# Side-chain substitutions in a minibinder against a polymerase beta nucleotidyltransferase domain

The target was a bacterial polymerase beta nucleotidyltransferase domain-containing protein.

Target sequence: MGLCDNCIYIKIILNILVMKKEVYSRLKDSLSGRQEIDFAYIFGSFVKSDHYHDIDVAVHLEKNFNPDDYKKFPYGYESNLISDISALLRNDKIDLVIINKAGILIQQRIINTGVLLFERNKYKRISYENYIRRLYIDAEPLRKIKMFYLKRHLNNA

Starting binder sequence: DSALIEELRERIDEFEDYLDENFPDDEDDEFYFLARIVLRQARSELEELEDDEDDDDDEKSEARKARLKAYVAVLKLVLEAGEAARQ

A model of the two together, with the target as the first chain:
Amino acid sequence: MGLCDNCIYIKIILNILVMKKEVYSRLKDSLSGRQEIDFAYIFGSFVKSDHYHDIDVAVHLEKNFNPDDYKKFPYGYESNLISDISALLRNDKIDLVIINKAGILIQQRIINTGVLLFERNKYKRISYENYIRRLYIDAEPLRKIKMFYLKRHLNNA
Amino acid sequence: DSALIEELRERIDEFEDYLDENFPDDEDDEFYFLARIVLRQARSELEELEDDEDDDDDEKSEARKARLKAYVAVLKLVLEAGEAARQ
């Protein structure tokens, strides 16, 4: 084996980044065209790993938009958006999170471990992220209490 | 090995600081996106190495070190490309 292992990995990583760049460009262009979406993230294995099966997308909807308007979206807004993204990327493994409706733990994980696809208003996105981080911090004592009682339960077993 | 892991951590921290300081208001940039992707992947590999320090599988550990070195090299390349494009 005279080949440099780092050189092989570098080439593999660069090839994967070319594919991820294309996904980013298509998602950014498509999602930014939907005026109800304030900003969006990509997260999960797409961000954390070379090899991904699912494409995990999170969108933040502007406050006056109703995703539960079944007259406009007979099969649901989420299904409509997933269908568009699936067709765009030619990938049927799209996971969508309406971040407005997600729990705080999930929201905090997305904003800390995901990567921004686009934003309409930087101040609005930063204000949102700061608000979620504050809520997560304020809830930390409760999480620690729950973990304390769980540890005591496991130790008594 | 511990010294190598710590050196790579320091370089990742330096690249993240550079990215934060030099791309603060252009988070919607292609090179910024790619840099963030590579940074997240490098951190993931580093965390796996730190969890595996007592691991008995030397072949798996060496492969992770080689991949981590590659992520750090790619991160440097992406940041250099982004800097050149902004000139």
């Amino acid at each position: 084996m005279g080949l440099c292992d780092n050189c092989i990995y570098i080439k593999i990583i660069l090839n994967i980044l070319v594919m991820k760049k294309e996904v980013y460009s298509r998602l950014k262009d498509s999602l930014s065209g939907r005026q109800e979406i304030d900003f969006a993230y990509i997260f999960g294995s797409f961000v954390k790993s070379d090899h991904y099966h699912d494409i995990d997308v999170a969108v933040h909807l502007e406050k006056n938009f109703n995703p539960d308007d079944y007259k406009k979206f007979p099969y649901g807004y989420e299904s409509n958006l997933i269908s568009d993204i699936s067709a765009l990327l030619r990938n049927d493994k799209i996971d969508l999170v309406i971040i407005n409706k997600a729990g705080i733990l999930i929201q905090q994980r997305i904003i800390n471990t995901g990567v921004l696809l686009f934003e309409r208003n930087k101040y609005k996105r930063i204000s949102y992220e700061n608000y979620i981080r504050r809520l997560y911090i304020d809830a930390e004592p409760l999480r620690k209490i729950k973990m304390f009682y769980l540890k005591r339960h496991l130790n008594n077993a | 090995d511990s010294a190598l892991i710590e050196e790579l951590r320091e370089r990742i921290d330096e690249f993240e600081d550079y990215l934060d300081e030099n791309f603060p208001d252009d988070e919607d940039d292609e090179f910024y996106f790619l840099a963030r992707i590579v940074l997240r992947q490098a951190r993931s590999e580093l965390e796996e190495l730190e969890d595996d320090e007592d691991d008995d599988d030397d072949e798996k550990s060496e492969a992770r070190k080689a991949r981590l070195k590659a992520y750090v090299a790619v991160l440097k390349l992406v940041l250099e490309a982004g800097e050149a494009a902004r000139q």

All structures and binding effects described here were computed, and none was measured.

## 1. Glu27Lys/Val78Gly

In the starting binder, Glu27Lys/Val78Gly was predicted to disfavor complex formation. The binder's loop residue Glu27 had formed salt bridges with target Lys122 and Arg125, whereas lysine placed a like charge beside Arg125, although binder Asp26 now paired with Lys122. Gly78 lost valine's marginal contact with target Leu17 and may have destabilized helix 3. Either substitution could have been responsible, and the starting design remained the current lead.

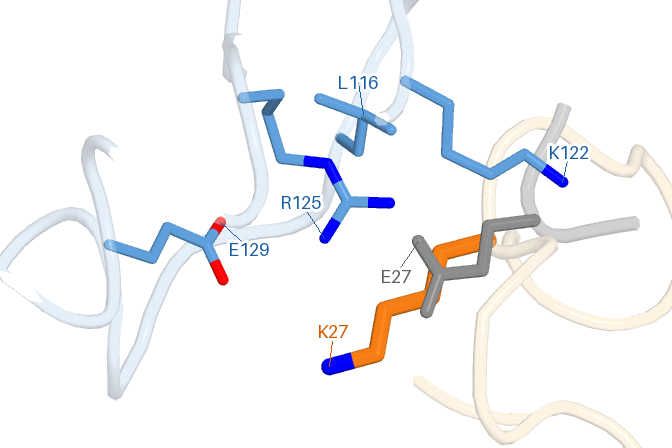
Glu27Lys near target Lys122 and Arg125, with the old side chain in gray, the new one in orange and target residues in blue. Only one of the repeated predictions is pictured each time, with dashes for its possible hydrogen bonds; the text follows the consensus of the predictions, so the two can differ.

## 2. Arg40Ser/Val74Trp

After Arg40Ser/Val74Trp, predicted affinity was much lower, and the binder could not be placed reliably. Arg40, in helix 2, had rested on target Val47, while Val74, in helix 3, had fitted against target Ile10, Ile13 and Leu14. Tryptophan was plausibly too bulky for that aliphatic patch. The variant was discarded.

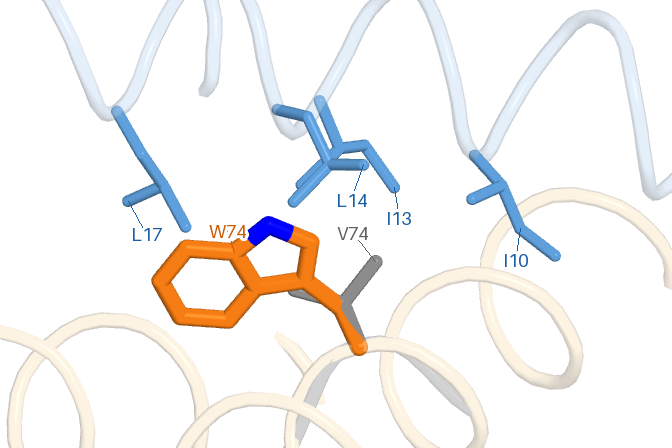
Val74Trp, laid onto the earlier design's pose, with target Ile10, Ile13, Leu14 and Leu17.

## 3. Ile37Val/Ala63Ser

When Ile37Val/Ala63Ser was introduced, modelled binding was essentially unchanged. Ile37, in helix 2, had touched target Phe46, Val47 and Val115, but the shorter valine reached only Val47. In helix 3, Ser63 formed a hydrogen bond with target Tyr9, which alanine had only grazed. The loss and gain may have offset each other, and neither substitution was kept.

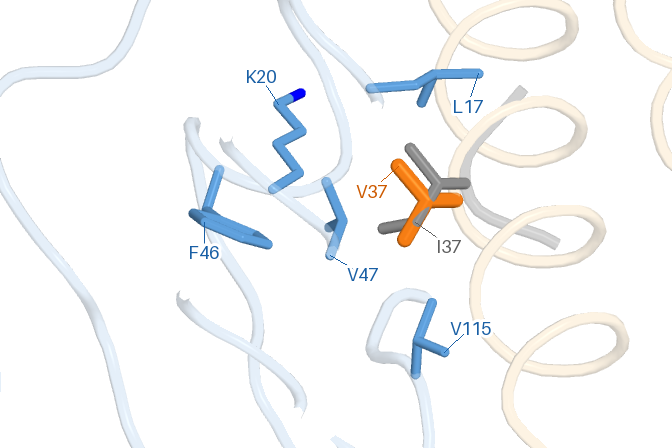
Ile37Val beside target Phe46, Val47 and Val115.

## 4. Phe33Lys/Gln41Glu

Phe33Lys/Gln41Glu was predicted to disfavor complex formation strongly, leaving no dependable binding pose. Phe33, in helix 2, had occupied a hydrophobic site lined by target Tyr24, Ile42, Phe46, Val115 and Leu117, where a charge would probably be costly. Further along that helix, Gln41 had touched target Lys48 and hydrogen-bonded to the Ser49 backbone. Their separate effects were unresolved, and the pair was dropped.

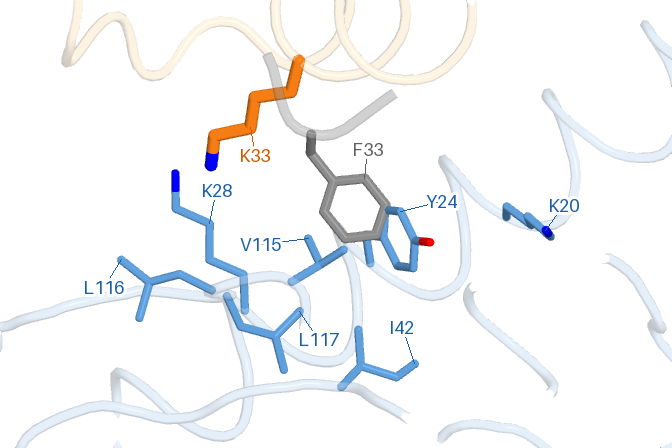
Phe33Lys among target Tyr24, Ile42, Val115 and Leu117.

## 5. Glu27Arg/Val38Leu

After Glu27Arg/Val38Leu, predicted affinity was higher. Like lysine before it, Arg27 gave up the salt bridges and sat near target Arg125, so its contacts offered little explanation. In helix 2, Leu38 preserved valine's contact with target Leu17, and binder Ile37 now also reached Leu17 and Lys20. Better hydrophobic packing was a plausible cause, though neither substitution was tested alone. This variant became the current lead.

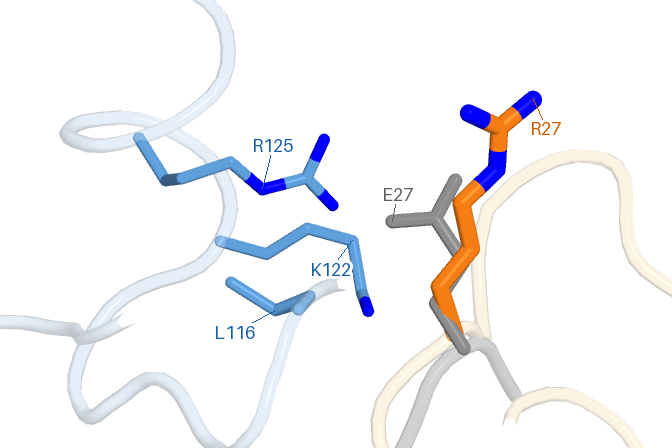
Glu27Arg near target Leu116, Lys122 and Arg125.

## 6. Asp28Tyr/Ala66Met

With Asp28Tyr/Ala66Met in the current lead, predicted binding was greatly weakened. The loop residue Asp28 had formed a salt bridge with target Lys28 and touched Phe118 and Glu119; tyrosine merely leaned on Lys28. Met66, in helix 3, contacted target Tyr9 as alanine had. The lost charge pair seemed the likelier cause, and the variant was set aside.

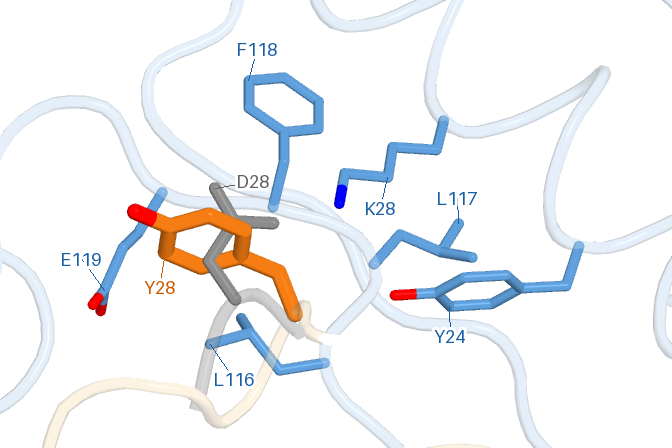
Asp28Tyr with target Lys28, Phe118 and Glu119.

## 7. Ala70Ser/Ala73Ile

Ala70Ser/Ala73Ile likely disfavored complex formation in the model. Both helix 3 positions kept their target partners, Tyr9 and Ile10 for Ser70 and Ile10 for Ile73, but binder Ile37 lost touch with target Leu17 and Lys20. A hydroxyl or extra bulk may have suited this close, nonpolar approach poorly. Both alanines were retained.

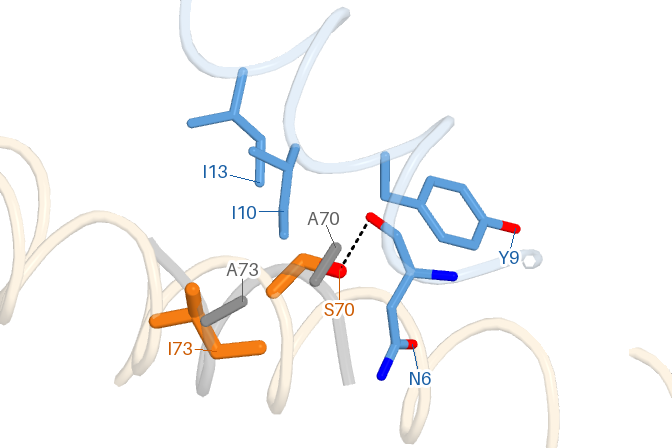
Ala70Ser/Ala73Ile facing target Asn6, Tyr9, Ile10 and Ile13.

## 8. Phe33Leu/Leu34Ile

After Phe33Leu/Leu34Ile, computed affinity was far lower. Leu33 touched target Lys21 and Tyr24 but no longer reached Ile42, Phe46 or Val115. Its helix 2 neighbor, Ile34, kept leucine's contact with target Lys21 and added Leu17. This suggested that hydrophobicity alone could not replace the phenyl ring's shape and reach. The pair was not carried forward.

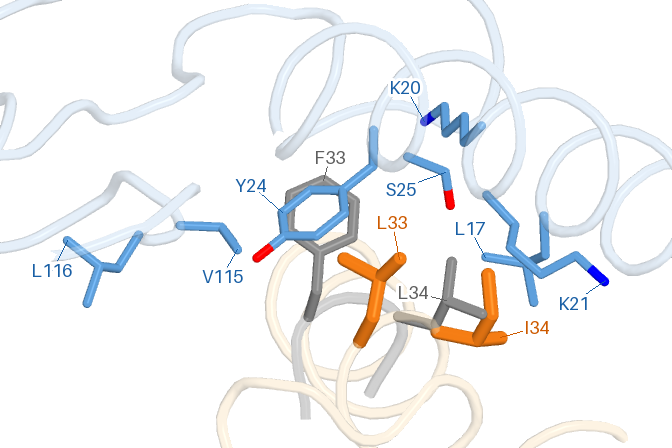
Phe33Leu/Leu34Ile with target Leu17, Lys21, Tyr24 and Val115.

## 9. Arg40Ser/Val74Thr

Introducing Arg40Ser/Val74Thr left predicted binding about the same, and the current lead stood. Arg40 had touched target Val47 and Thr113 and hydrogen-bonded to the Asn112 backbone; serine touched Val47 and bonded to its backbone instead. Thr74, similar in size to valine, kept target Ile13 but lost Ile10. Tolerance of Ser40 here pointed to tryptophan as the problem in variant 2, although the backgrounds differed.

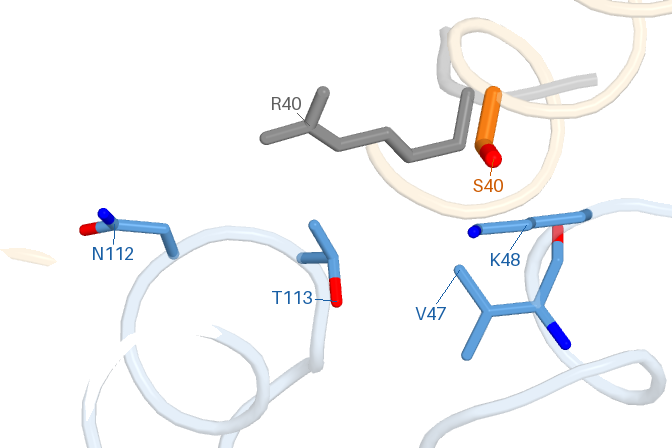
Arg40Ser beside target Val47, Asn112 and Thr113.

## 10. Ala70Met/Ala73Leu

Ala70Met/Ala73Leu was expected to disfavor complex formation. Met70 contacted target Tyr9 and Ile13 rather than Tyr9 and Ile10, while Leu73 stayed on Ile10. The binder shifted, and its Glu30 lost contact with target Lys21 and Tyr24. As in variant 7, larger side chains seemed to disturb the seating of helix 3, and they were not adopted.

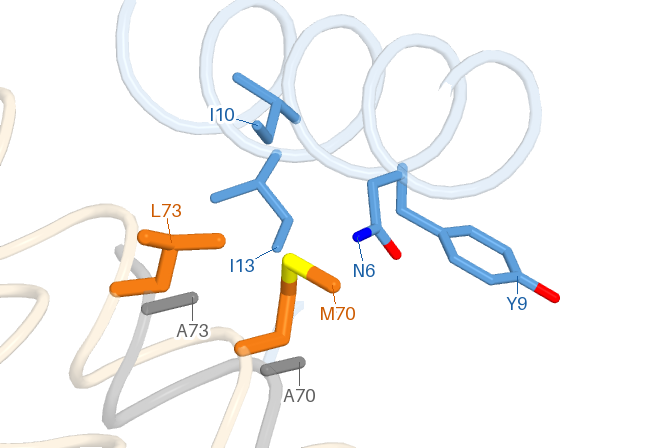
Ala70Met/Ala73Leu near target Tyr9, Ile10 and Ile13, with the old binder laid onto the new pose.

## 11. Asp25Leu/Leu34His

After Asp25Leu/Leu34His, predicted affinity fell sharply, and no reliable arrangement of the complex emerged. The loop residue Asp25 had touched target Lys122 and made a backbone hydrogen bond with it, while Leu34 had lain against target Lys21. Removing an acid near basic residues, or placing a polar ring at position 34, could each have been harmful. The variant was abandoned.

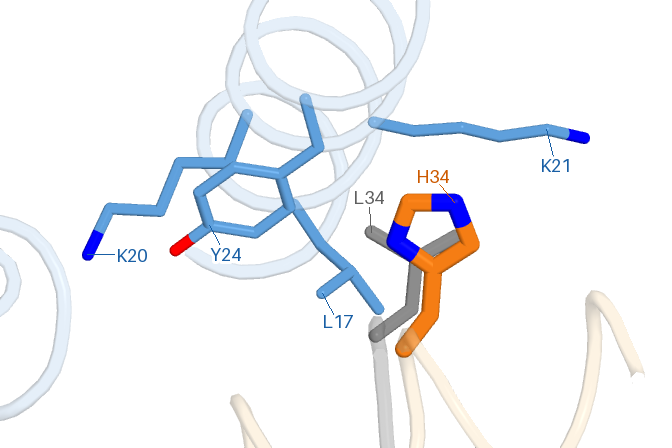
Leu34His with target Leu17, Lys20, Lys21 and Tyr24.

## 12. Arg40Ala/Asp56Gly

When Arg40Ala/Asp56Gly was introduced, predicted binding improved. Ala40 kept the contact with target Val47 but gave up arginine's interactions with Asn112 and Thr113, and binder Glu30 regained a salt bridge with target Lys21. Loop position 56 made no lasting target contact as either residue. The contacts did not clearly explain the gain, which could not be assigned to either substitution. This variant became the current lead.

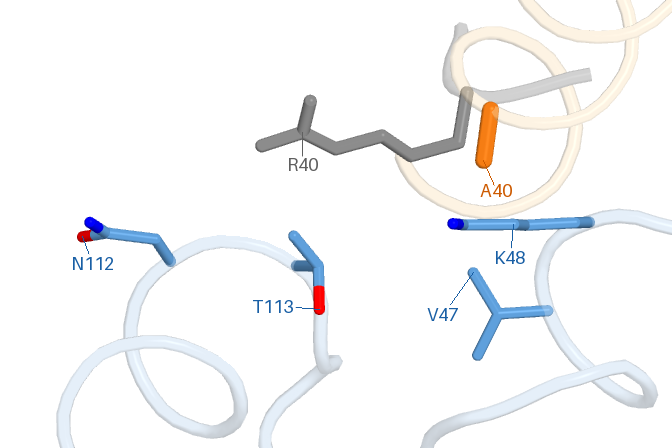
Arg40Ala near target Val47, Lys48, Asn112 and Thr113.

## 13. Ile37Leu/Tyr71Lys

Ile37Leu/Tyr71Lys was predicted to disfavor complex formation markedly. Leu37 still touched target Phe46 and Val47 but exchanged Leu17 for Lys20. In helix 3, Tyr71 had covered target Ile13, whereas lysine formed a salt bridge with target Asp50. That charge pair apparently could not make up for the altered hydrophobic packing, and the variant was rejected.

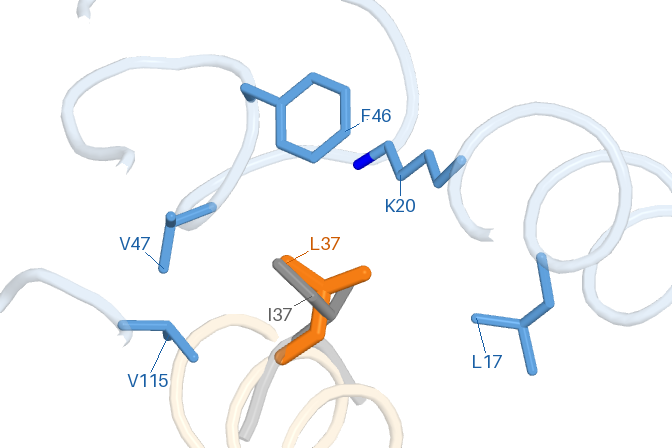
Ile37Leu among target Leu17, Lys20, Phe46 and Val47.

## 14. Gln41Thr/Tyr71Thr

After Gln41Thr/Tyr71Thr, modelled affinity was lower. Gln41 had hydrogen-bonded to target Lys20 in the current lead, and threonine bonded to the target's Val47 backbone instead. Thr71 only brushed target Ile13, so both replacements of Tyr71 had diminished this nonpolar contact, a possible common cause. The current lead was unchanged.

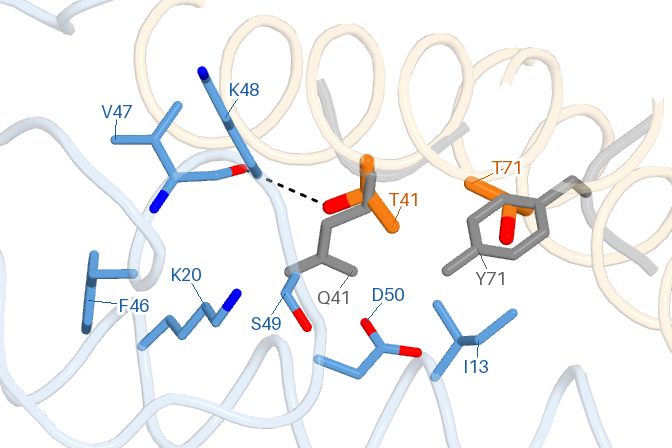
Gln41Thr/Tyr71Thr with target Ile13, Lys20, Val47 and Asp50.

## 15. Pro24Ala/Leu34Glu

Introducing Pro24Ala/Leu34Glu weakened predicted binding. Glu34 kept leucine's contact with target Lys21, added a salt bridge to it and reached Leu17. Ala24 skimmed target Arg125, where proline had made no persistent contact, and the adjoining binder loop rearranged its backbone hydrogen bonds. A looser loop or a charge beside Leu17 may have outweighed the new bridge. Neither substitution was kept.

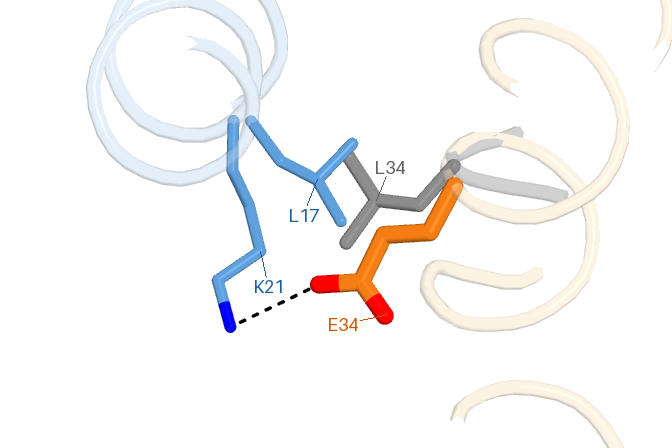
Leu34Glu beside target Leu17 and Lys21.

## 16. Phe33Trp/Ala66Leu

Phe33Trp/Ala66Leu likely disfavored complex formation, according to the prediction. Trp33 retained target Tyr24, Phe46 and Val115 and gained Lys20, but lost Ile42 and Leu117, suggesting that the larger ring fitted the site less deeply. Leu66 added target Asn6 to alanine's contact with Tyr9, and its share of the effect was unknown. The pair was discarded.

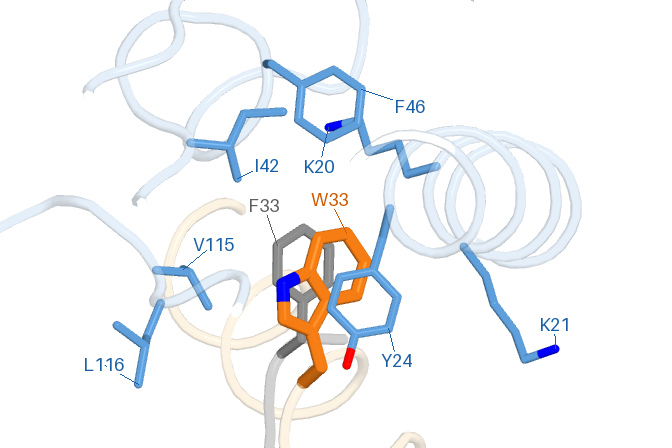
Phe33Trp among target Lys20, Tyr24, Ile42, Phe46 and Val115.

## 17. Gln41Thr/Leu68Arg

After Gln41Thr/Leu68Arg, predicted affinity was essentially the same, and the current lead was retained. Thr41 traded the hydrogen bond to target Lys20 for contacts with Lys48 and Ser49. Position 68, in helix 3, did not engage the target steadily as either residue. Threonine thus appeared acceptable at position 41, implicating Tyr71Thr in the decline of variant 14.

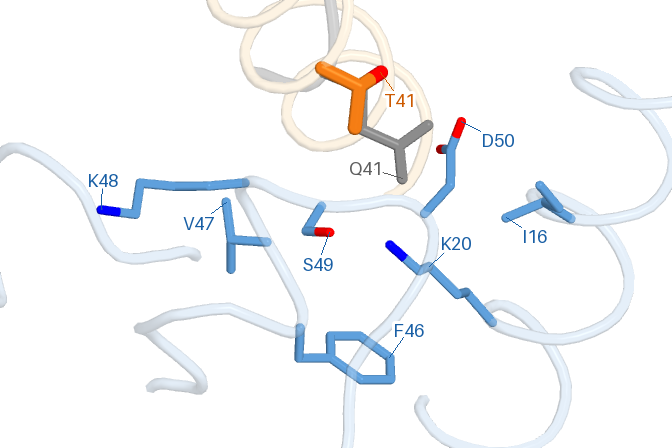
Gln41Thr near target Lys20, Lys48 and Ser49.

## What the predictions favor for this target

The best design overall was variant 12, carrying Glu27Arg/Val38Leu/Arg40Ala/Asp56Gly. Its interface was modelled with confidence, and its predicted binding was far better than that of the starting design.

Final binder sequence: DSALIEELRERIDEFEDYLDENFPDDRDDEFYFLARILLAQARSELEELEDDEDDGDDEKSEARKARLKAYVAVLKLVLEAGEAARQ

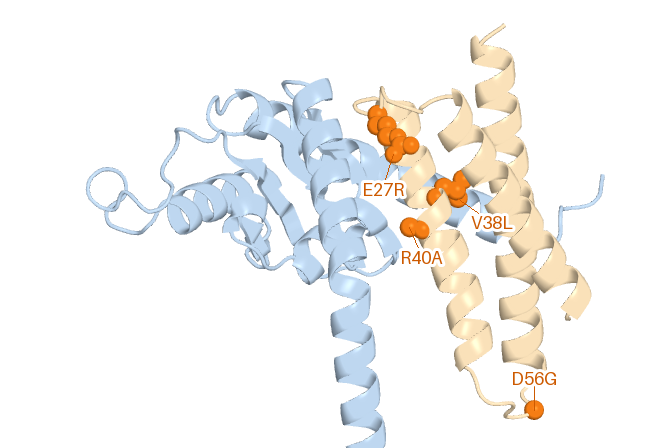
The final complex, with the target in pale blue, the binder in pale orange and side chains that differ from the start as orange spheres.

Because substitutions were made in pairs, the preferences at single positions remained inferences. The predictions favored a hydrophobic center on binder helix 2, with Phe33 in the site formed by target Tyr24, Ile42, Phe46, Val115 and Leu117. Beside it, they favored Leu34 against target Lys21, Ile37 against Leu17, Phe46 and Val47, and Leu38 against Leu17. Small residues sufficed at binder position 40, and glutamine or threonine at 41.

On helix 3, the models favored alanines at 66, 70 and 73, facing target Tyr9 and Ile10, a valine-sized residue at 74, and Tyr71 over target Ile13. At the edge, binder Asp26, Asp28 and Glu30 complemented target Lys122, Lys28 and Lys21, respectively, although position 27 did not need to be acidic.

The predictions argued against replacing Phe33 with a charged, smaller or larger residue, crowding the close-fitting face of helix 3, removing the acids at 25 and 28, and exchanging hydrophobic packing for a new salt bridge.